Substitutions in a nanobody against a bacterial CoA-binding domain-containing protein

Target, the CoA-binding domain-containing protein: MDVTDDAGIDELLRRTRRIAVVGASDDPSRPSHGVMRRLLQAGYELVPVNPRVGEVLGTPAVASLAELDAPVDLVDVFRRVEHTPQVAREAAAIGAPALWLQTGLRSSEARTVAEQAGMDYVEDRCLAVEVAVRGITVG

Starting nanobody, numbered sequentially: QLQLVESGGGLVQAGGSMRLSCAASGTIARYELGWHRQAPGKQRELVAKIRARFPSYDDSVKGRFTISRDNTKNTVYLQMNSLKVEDTAVYYCAAKRDAIGSEEYWGQGTQVTVSS

Backbone model:
């Protein structure tokens, strides 16, 4: 389902516990790093997904979504927009119930993949900002 | 509307094995599949579930039961080994989707009776 209203965003964020962060970076200057820090502070469990990093913020990374050893509740995407349809297919393959494209990422193709797989879909929003403005803590 | 039909239940001696099957009327790929059981006078309890390739089990059945799915046949299975009298119950197949506007479907159940 394409999720664009406050009630839907609120329900999704309060239900989520474990997040895979695709395009995670160990460089503190990158947006994904700051977002991950804020999500950890809010109580979310994170799995950094990036074949070029060993860990982020003390959390071991995996090279791809296919390497996850346990399910995740949401896939948060920091990849160039042309890669987002493939990330959507990978998220569907691991049974993720939600796909979230970060600020500046809009993809009708990724939306179609996510919706056909029965995933909740959000694009062009910052996950950490939405958590913060709603005062959400989990756990 | 997804319909689920369990089969494979029956009578088995303690220590024996049994395989339950659950046939779905449509595509199961997007669902978390599960087996629940309800013994007489008890609440229904989760036995095993599988989301995509990730199974999980109640502690009482770990090492004895195996859940699997075949998305091409729209079928989910429960292999039950080393059965105990306390495994006696009606076993229900379930299909659930963890998304906004969530879906939940249940089968009619199949009886499993373990005799000593």
């Amino acid at each position: 389902m394409d999720v664009t209203d406050d009630a839907g965003i609120d329900e999704l964020l309060r239900r989520t516990r474990r997040i895979a962060v695709v395009g995670a970076s160990d460089d503190p200057s990158r947006p994904s790093h700051g977002v991950m820090r804020r999500l950890l502070q809010a109580g979310y469990e994170l799995v950094p997904v990036n074949p070029r990093v060993g860990e982020v913020l003390g959390t071991p990374a995996v090279a791809s979504l296919a390497e996850l050893d346990a399910p995740v509740d949401l896939v948060d995407v920091f990849r160039r927009v042309e890669h987002t349809p493939q990330v959507a297919r990978e998220a569907a393959a691991i049974g993720a119930p939600a796909l979230w494209l970060q600020t500046g990422l809009r993809s009708s193709e990724a939306r179609t993949v996510a919706e056909q797989a029965g995933m909740d879909y959000v694009e062009d929003r910052c996950l950490a900002v939405e958590v913060a403005v709603r005062g959400i803590t989990v756990g | 509307q997804l319909q689920l039909v369990e089969s494979g239940g029956g009578l088995v001696q303690a220590g024996g094995s049994m395989r339950l099957s659950c046939a779905a009327s449509g595509t199961i790929a997007r669902y978390e599949l599960g087996w629940h059981r309800q013994a007489p006078g008890k609440q229904r309890e989760l036995v095993a579930k599988i989301r995509a390739r990730f199974p999980s089990y109640d502690d009482s059945v770990k090492g004895r039961f195996t859940i699997s799915r075949d998305n091409t046949k729209n079928t989910v299975y429960l292999q039950m080994n080393s059965l105990k009298v306390e495994d006696t119950a009606v076993y229900y197949c379930a299909a659930k989707r963890d998304a906004i506007g969530s879906e939940e479907y249940w089968g009619q159940g199949t009886q499993v009776t373990v005799s000593s």

Every structure and outcome here reflects a computer prediction of the interface, not a laboratory measurement.

Q: Is the binder improved by arginine 30 to glycine, arginine 53 to tyrosine and isoleucine 100 to serine?

A: It appears not; predicted binding worsens greatly. In the starting design, Arg30 rests against target Ala117, Arg53 hydrogen-bonds to the target backbone at Ala66 and Leu68, and Ile100 nestles among target Met1, Val3, Gly8 and Asp120. The mutant cannot be placed reliably, so the start remains the incumbent.

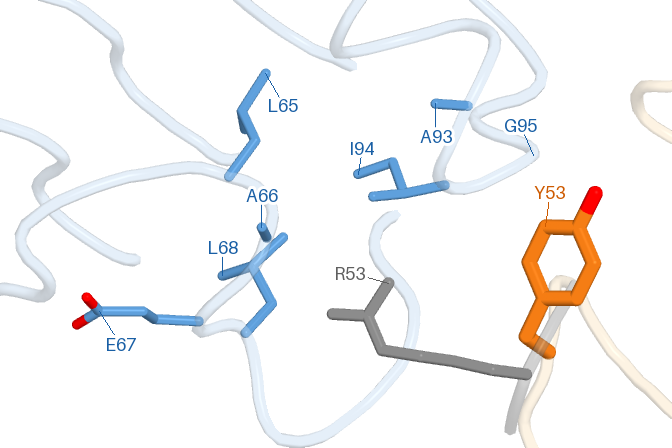
Arginine 53 to tyrosine near target Ala66 and Leu68, with the old side chain gray, the new orange and target residues blue. Throughout, dashed lines are the polar contacts of just the one model drawn; the description keeps to bonds found in a majority of the models.

Q: Do arginine 30 to aspartate, aspartate 98 to methionine and alanine 99 to threonine reduce affinity?

A: No, predicted affinity increases. Position 30 loses target Ala117, but CDR3 engages more closely: Met98 meets target Pro97, Thr99 meets target Asp120, and both form backbone hydrogen bonds to target Arg15. Binder Gly101 adds one to target Glu11. All three substitutions carry forward, their separate effects unresolved.

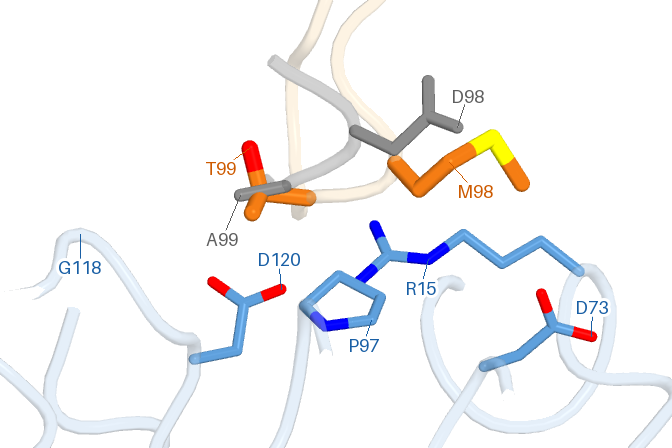
Alanine 99 to threonine and aspartate 98 to methionine near target Arg15, Pro97 and Asp120.

Q: Which binds more strongly, arginine 53 to tyrosine or the incumbent?

A: Neither; they are predicted to be about equivalent. The hydrogen bond from Arg53, in CDR2, to target Ala66 goes, and tyrosine only grazes target Ala66, Ala93 and Ile94, so that bond seems dispensable here. Arg53 stays.

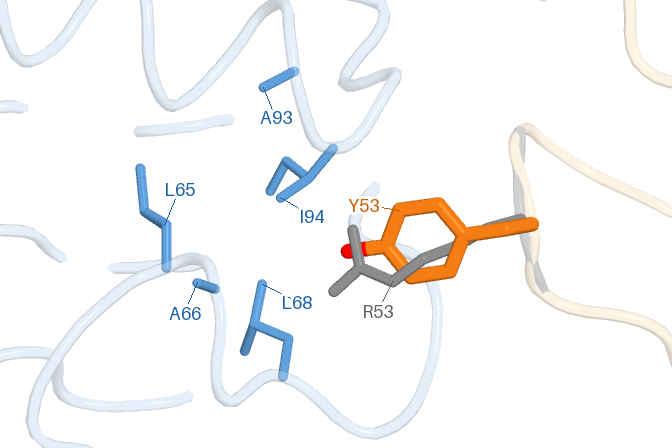
Arginine 53 to tyrosine near target Ala66, Ala93 and Ile94.

Q: Are alanine 52 to threonine, phenylalanine 54 to aspartate and methionine 98 to aspartate neutral together?

A: No, they are predicted to be very detrimental. Phe54 lies along target residues 68 to 71 and Met98 against target Pro97. With both turned into acids, and the lightly engaged Ala52 changed too, no dependable complex emerges.

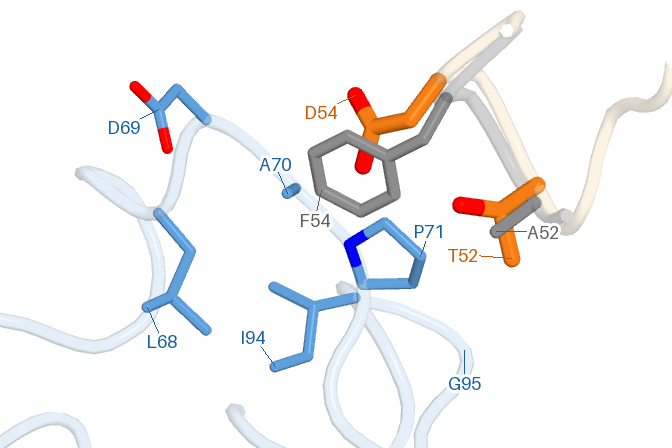
Phenylalanine 54 to aspartate and alanine 52 to threonine, overlaid on the earlier pose near target Pro71 and Ile94.

Q: Does aspartate 30 to arginine favour or disfavour binding?

A: It favours predicted binding. Asp30, in CDR1, has no lasting partner, whereas the longer arginine reaches target Ala117 and hydrogen-bonds to its backbone, which plausibly explains the gain. This mutant becomes the incumbent.

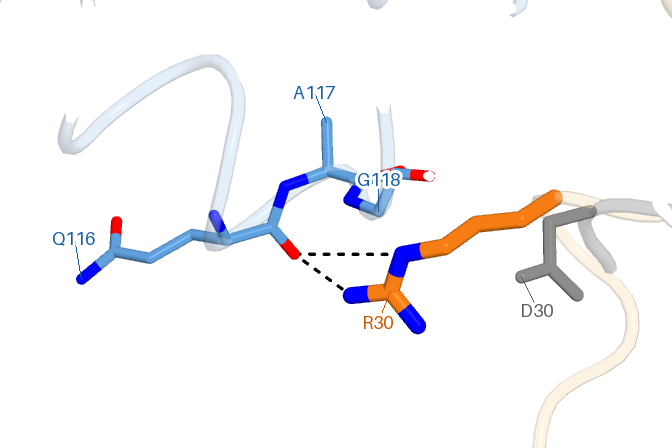
Aspartate 30 to arginine near target Gln116, Ala117 and Gly118.

Q: Would arginine 53 to valine, phenylalanine 54 to asparagine and glycine 101 to tyrosine strengthen the grip?

A: No, the modelled grip weakens sharply. The substitutions alter the CDR2 residues facing target Ala66 to Pro71 and the glycine bonded to target Glu11. The mutant's position is uncertain, and blame cannot be divided.

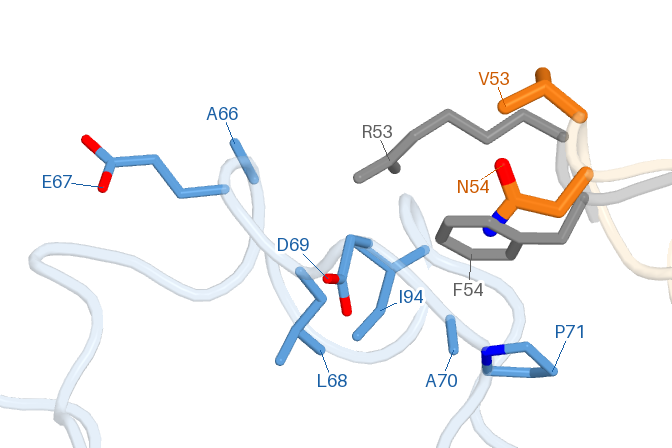
Phenylalanine 54 to asparagine and arginine 53 to valine, overlaid on the earlier pose near target Ala66 to Pro71.

Q: Is the binder improved by arginine 53 to lysine, methionine 98 to leucine and threonine 99 to asparagine?

A: It appears not; predicted binding worsens. Lys53 loses arginine's hydrogen bonds to target Ala66 and Leu68, although Leu98 still meets target Pro97 and Asn99 adds bonds to target Pro97, Gly118 and Asp120.

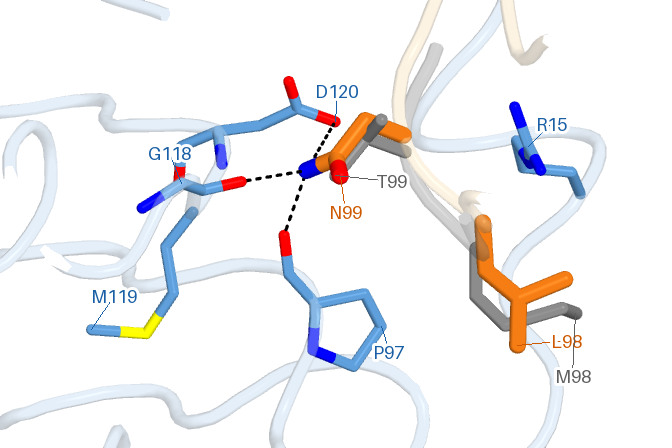
Threonine 99 to asparagine and methionine 98 to leucine near target Arg15, Pro97 and Asp120.

Q: Does threonine 99 to valine reduce affinity?

A: Yes, predicted affinity decreases. Valine keeps target Asp120 but loses target Pro97 and the backbone bond to target Arg15, while binder Gly101 releases target Glu11. The side chains are similar in shape, so threonine's hydroxyl may help seat the loop.

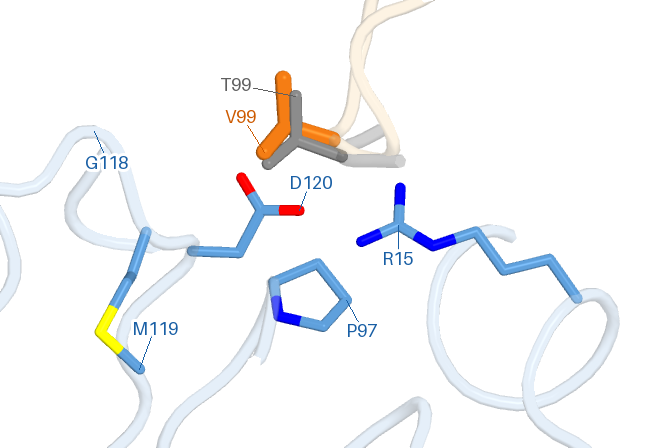
Threonine 99 to valine near target Arg15, Pro97 and Asp120.

Q: How do arginine 30 to glycine, methionine 98 to glycine and isoleucine 100 to arginine rank against the incumbent?

A: The incumbent is predicted to bind far more strongly. The glycines remove side chains touching target Ala117 and Pro97, and a charge replaces the isoleucine beside target Val3 and Leu12. Any of these might explain why no reliable arrangement remains.

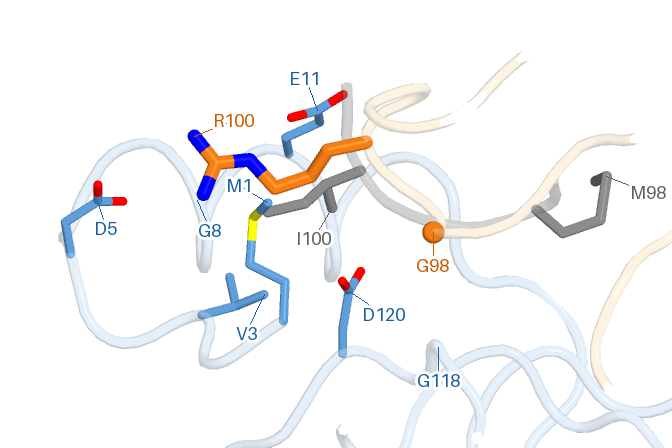
Isoleucine 100 to arginine and methionine 98 to glycine near target Val3, Glu11 and Asp120.

Q: Is phenylalanine 54 to aspartate neutral by itself?

A: No, it is predicted to be highly detrimental, leaving the binder without a trustworthy placement. The ring covers target Leu68, Asp69, Ala70 and Pro71, a largely nonpolar stretch whose own acid probably makes aspartate doubly unsuitable.

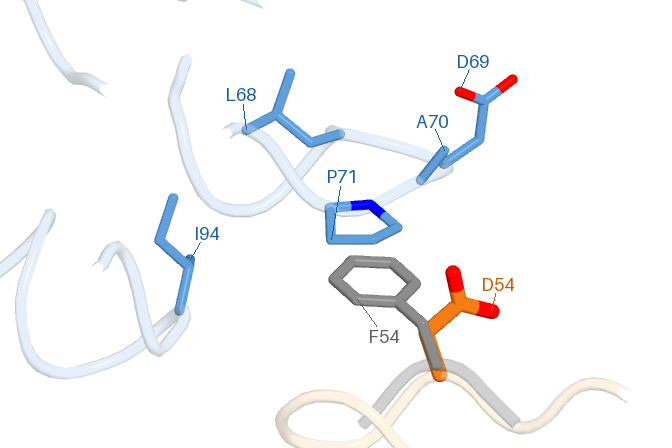
Phenylalanine 54 to aspartate, overlaid on the earlier pose near target Leu68 to Pro71.

Q: Does threonine 99 to asparagine alone favour or disfavour binding?

A: It disfavours predicted binding. Asparagine keeps the bond to target Arg15 and adds others to target Pro97, Gly118 and Asp120, but gives up threonine's packing against that proline. The extra bonds may not repay the cost of stripping water from an amide.

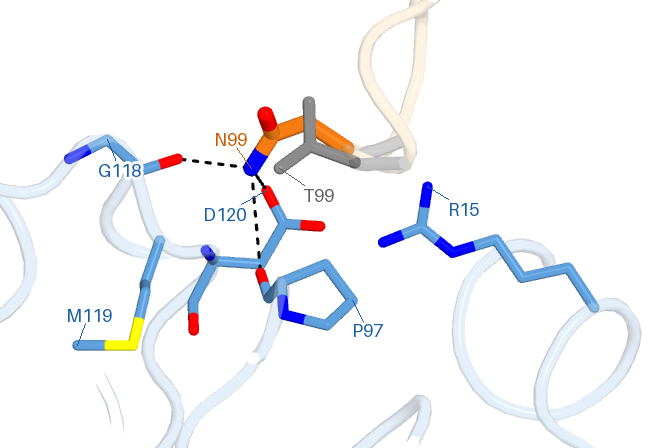
Threonine 99 to asparagine near target Pro97, Gly118 and Asp120.

Q: Would alanine 52 to glutamine strengthen the grip?

A: Yes, it strengthens modelled binding. Alanine hardly reaches the target, whereas glutamine presses against target Pro71 and Gly95 and hydrogen-bonds to the backbone of target Val72. Binder Arg30 also gains bonds to target Gly95 and Ala96. This mutant becomes the incumbent.

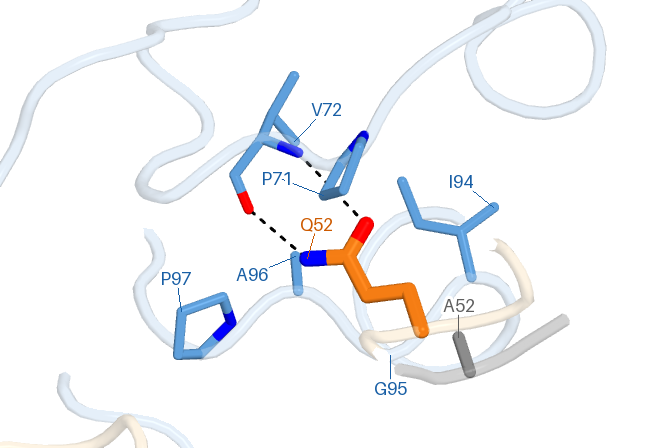
Alanine 52 to glutamine near target Pro71, Val72 and Gly95.

Q: Is the binder improved by phenylalanine 54 to isoleucine?

A: It appears not; predicted binding is much worse. Isoleucine retains target Ala70 and Pro71 but loses target Asp69. Hydrophobicity alone seems insufficient, perhaps because a branched chain fits this loop less well than a flat ring.

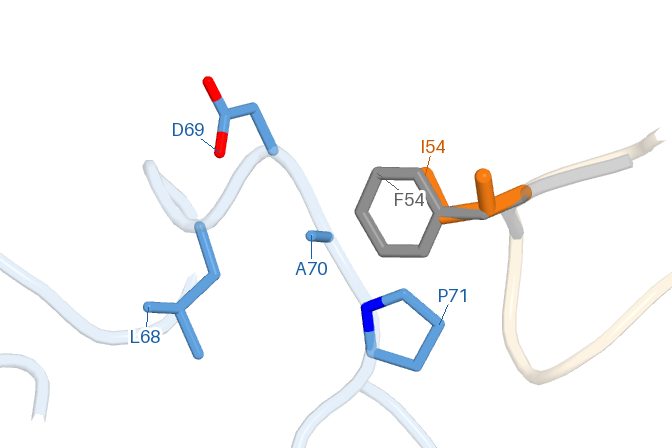
Phenylalanine 54 to isoleucine near target Leu68 to Pro71.

Q: Does arginine 30 to glycine reduce affinity?

A: Yes, computed affinity falls. In the incumbent, Arg30 hydrogen-bonds to the target backbone at Ala92, Gly95, Ala96 and Ala117, a natural role for its guanidinium group. Glycine merely brushes target Gly95.

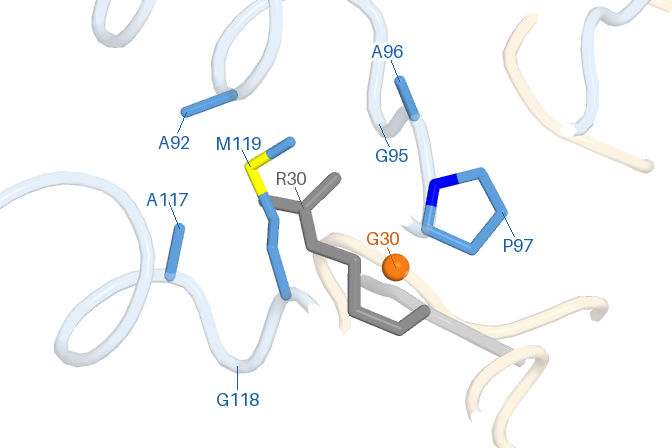
Arginine 30 to glycine near target Ala92, Gly95, Ala96 and Ala117.

Q: Which binds more strongly, serine 102 to arginine or the incumbent?

A: Neither, by prediction. Serine only skims target Glu11; arginine lies against target Arg15, where like charges may cancel the benefit of contact. Ser102 stays.

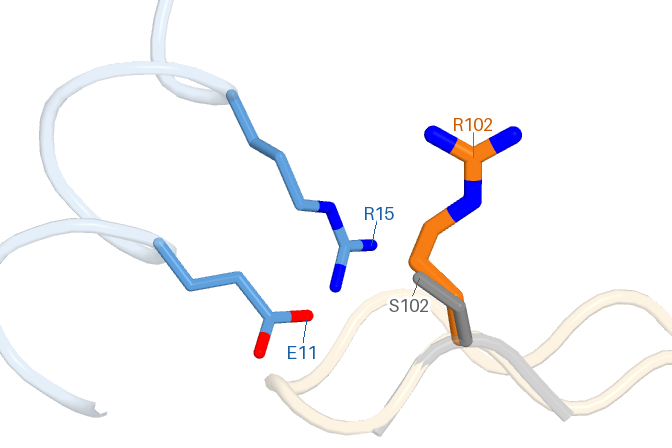
Serine 102 to arginine near target Glu11 and Arg15.

Q: Are arginine 30 to glycine, phenylalanine 54 to tyrosine and threonine 99 to alanine neutral together?

A: No, they are predicted to do severe harm. Arg30's bonding group disappears, the ring on target Pro71 gains a hydroxyl, and the side chain against target Pro97 shrinks. No convincing complex is available to interpret.

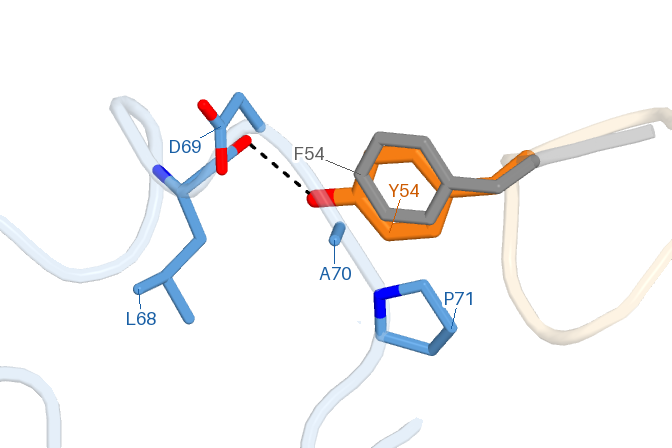
Phenylalanine 54 to tyrosine near target Leu68 to Pro71.

Q: Do glutamine 52 to valine, phenylalanine 54 to tyrosine and methionine 98 to glutamate favour or disfavour binding?

A: They strongly disfavour predicted binding, and the binder shifts. Val52 loses the bond to target Val72, Glu98 leaves target Pro97, and binder Arg30 loses bonds to target Ala92 and Gly95. Tyr54 still covers the same target loop and bonds to target Leu68. No one substitution can be singled out.

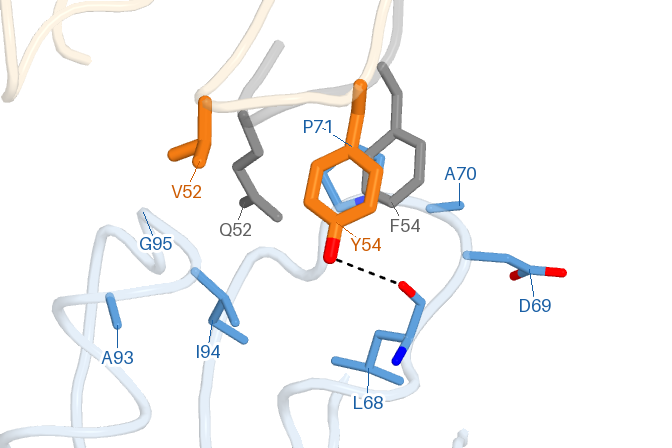
Phenylalanine 54 to tyrosine and glutamine 52 to valine near target Leu68, Pro71 and Ile94.

Q: Would arginine 53 to valine strengthen the grip?

A: No, the predicted grip weakens greatly. The bonds to target Ala66 and Leu68 vanish, and binder Arg30 loses its bond to target Gly95. Since tyrosine is tolerated earlier without bonding there, valine's short, branched shape may be the problem.

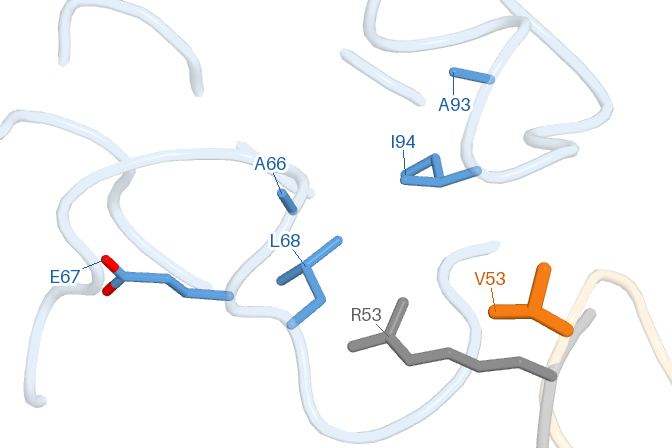
Arginine 53 to valine near target Ala66, Leu68 and Ile94.

The best design carries alanine 52 to glutamine, aspartate 98 to methionine and alanine 99 to threonine, and is predicted to bind far better than the start: QLQLVESGGGLVQAGGSMRLSCAASGTIARYELGWHRQAPGKQRELVAKIRQRFPSYDDSVKGRFTISRDNTKNTVYLQMNSLKVEDTAVYYCAAKRMTIGSEEYWGQGTQVTVSS

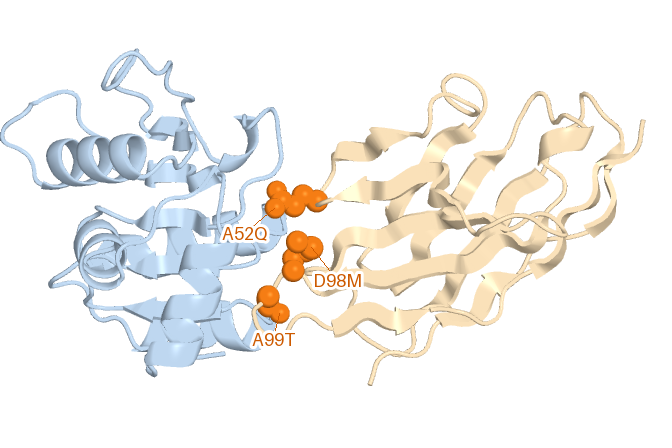
The final complex, target pale blue and binder pale orange, with side chains that differ from the start as orange spheres.

The predictions favour a binder that hydrogen-bonds to exposed target backbone and covers the nonpolar patches nearby. They prefer long polar side chains at binder Arg30 and Gln52, phenylalanine at 54 against target Asp69 to Pro71, and a large residue such as arginine at 53, while binder Arg51 pairs with target Asp73. In CDR3 they favour Thr99 against target Pro97 and Asp120, flanked by the binder's hydrophobic Met98 and Ile100, though neither neighbour is tested alone.

They disfavour aspartate or isoleucine at 54, valine at 53, glycine at 30, and valine or asparagine at 99, where extra hydrogen bonds seem no substitute for fit.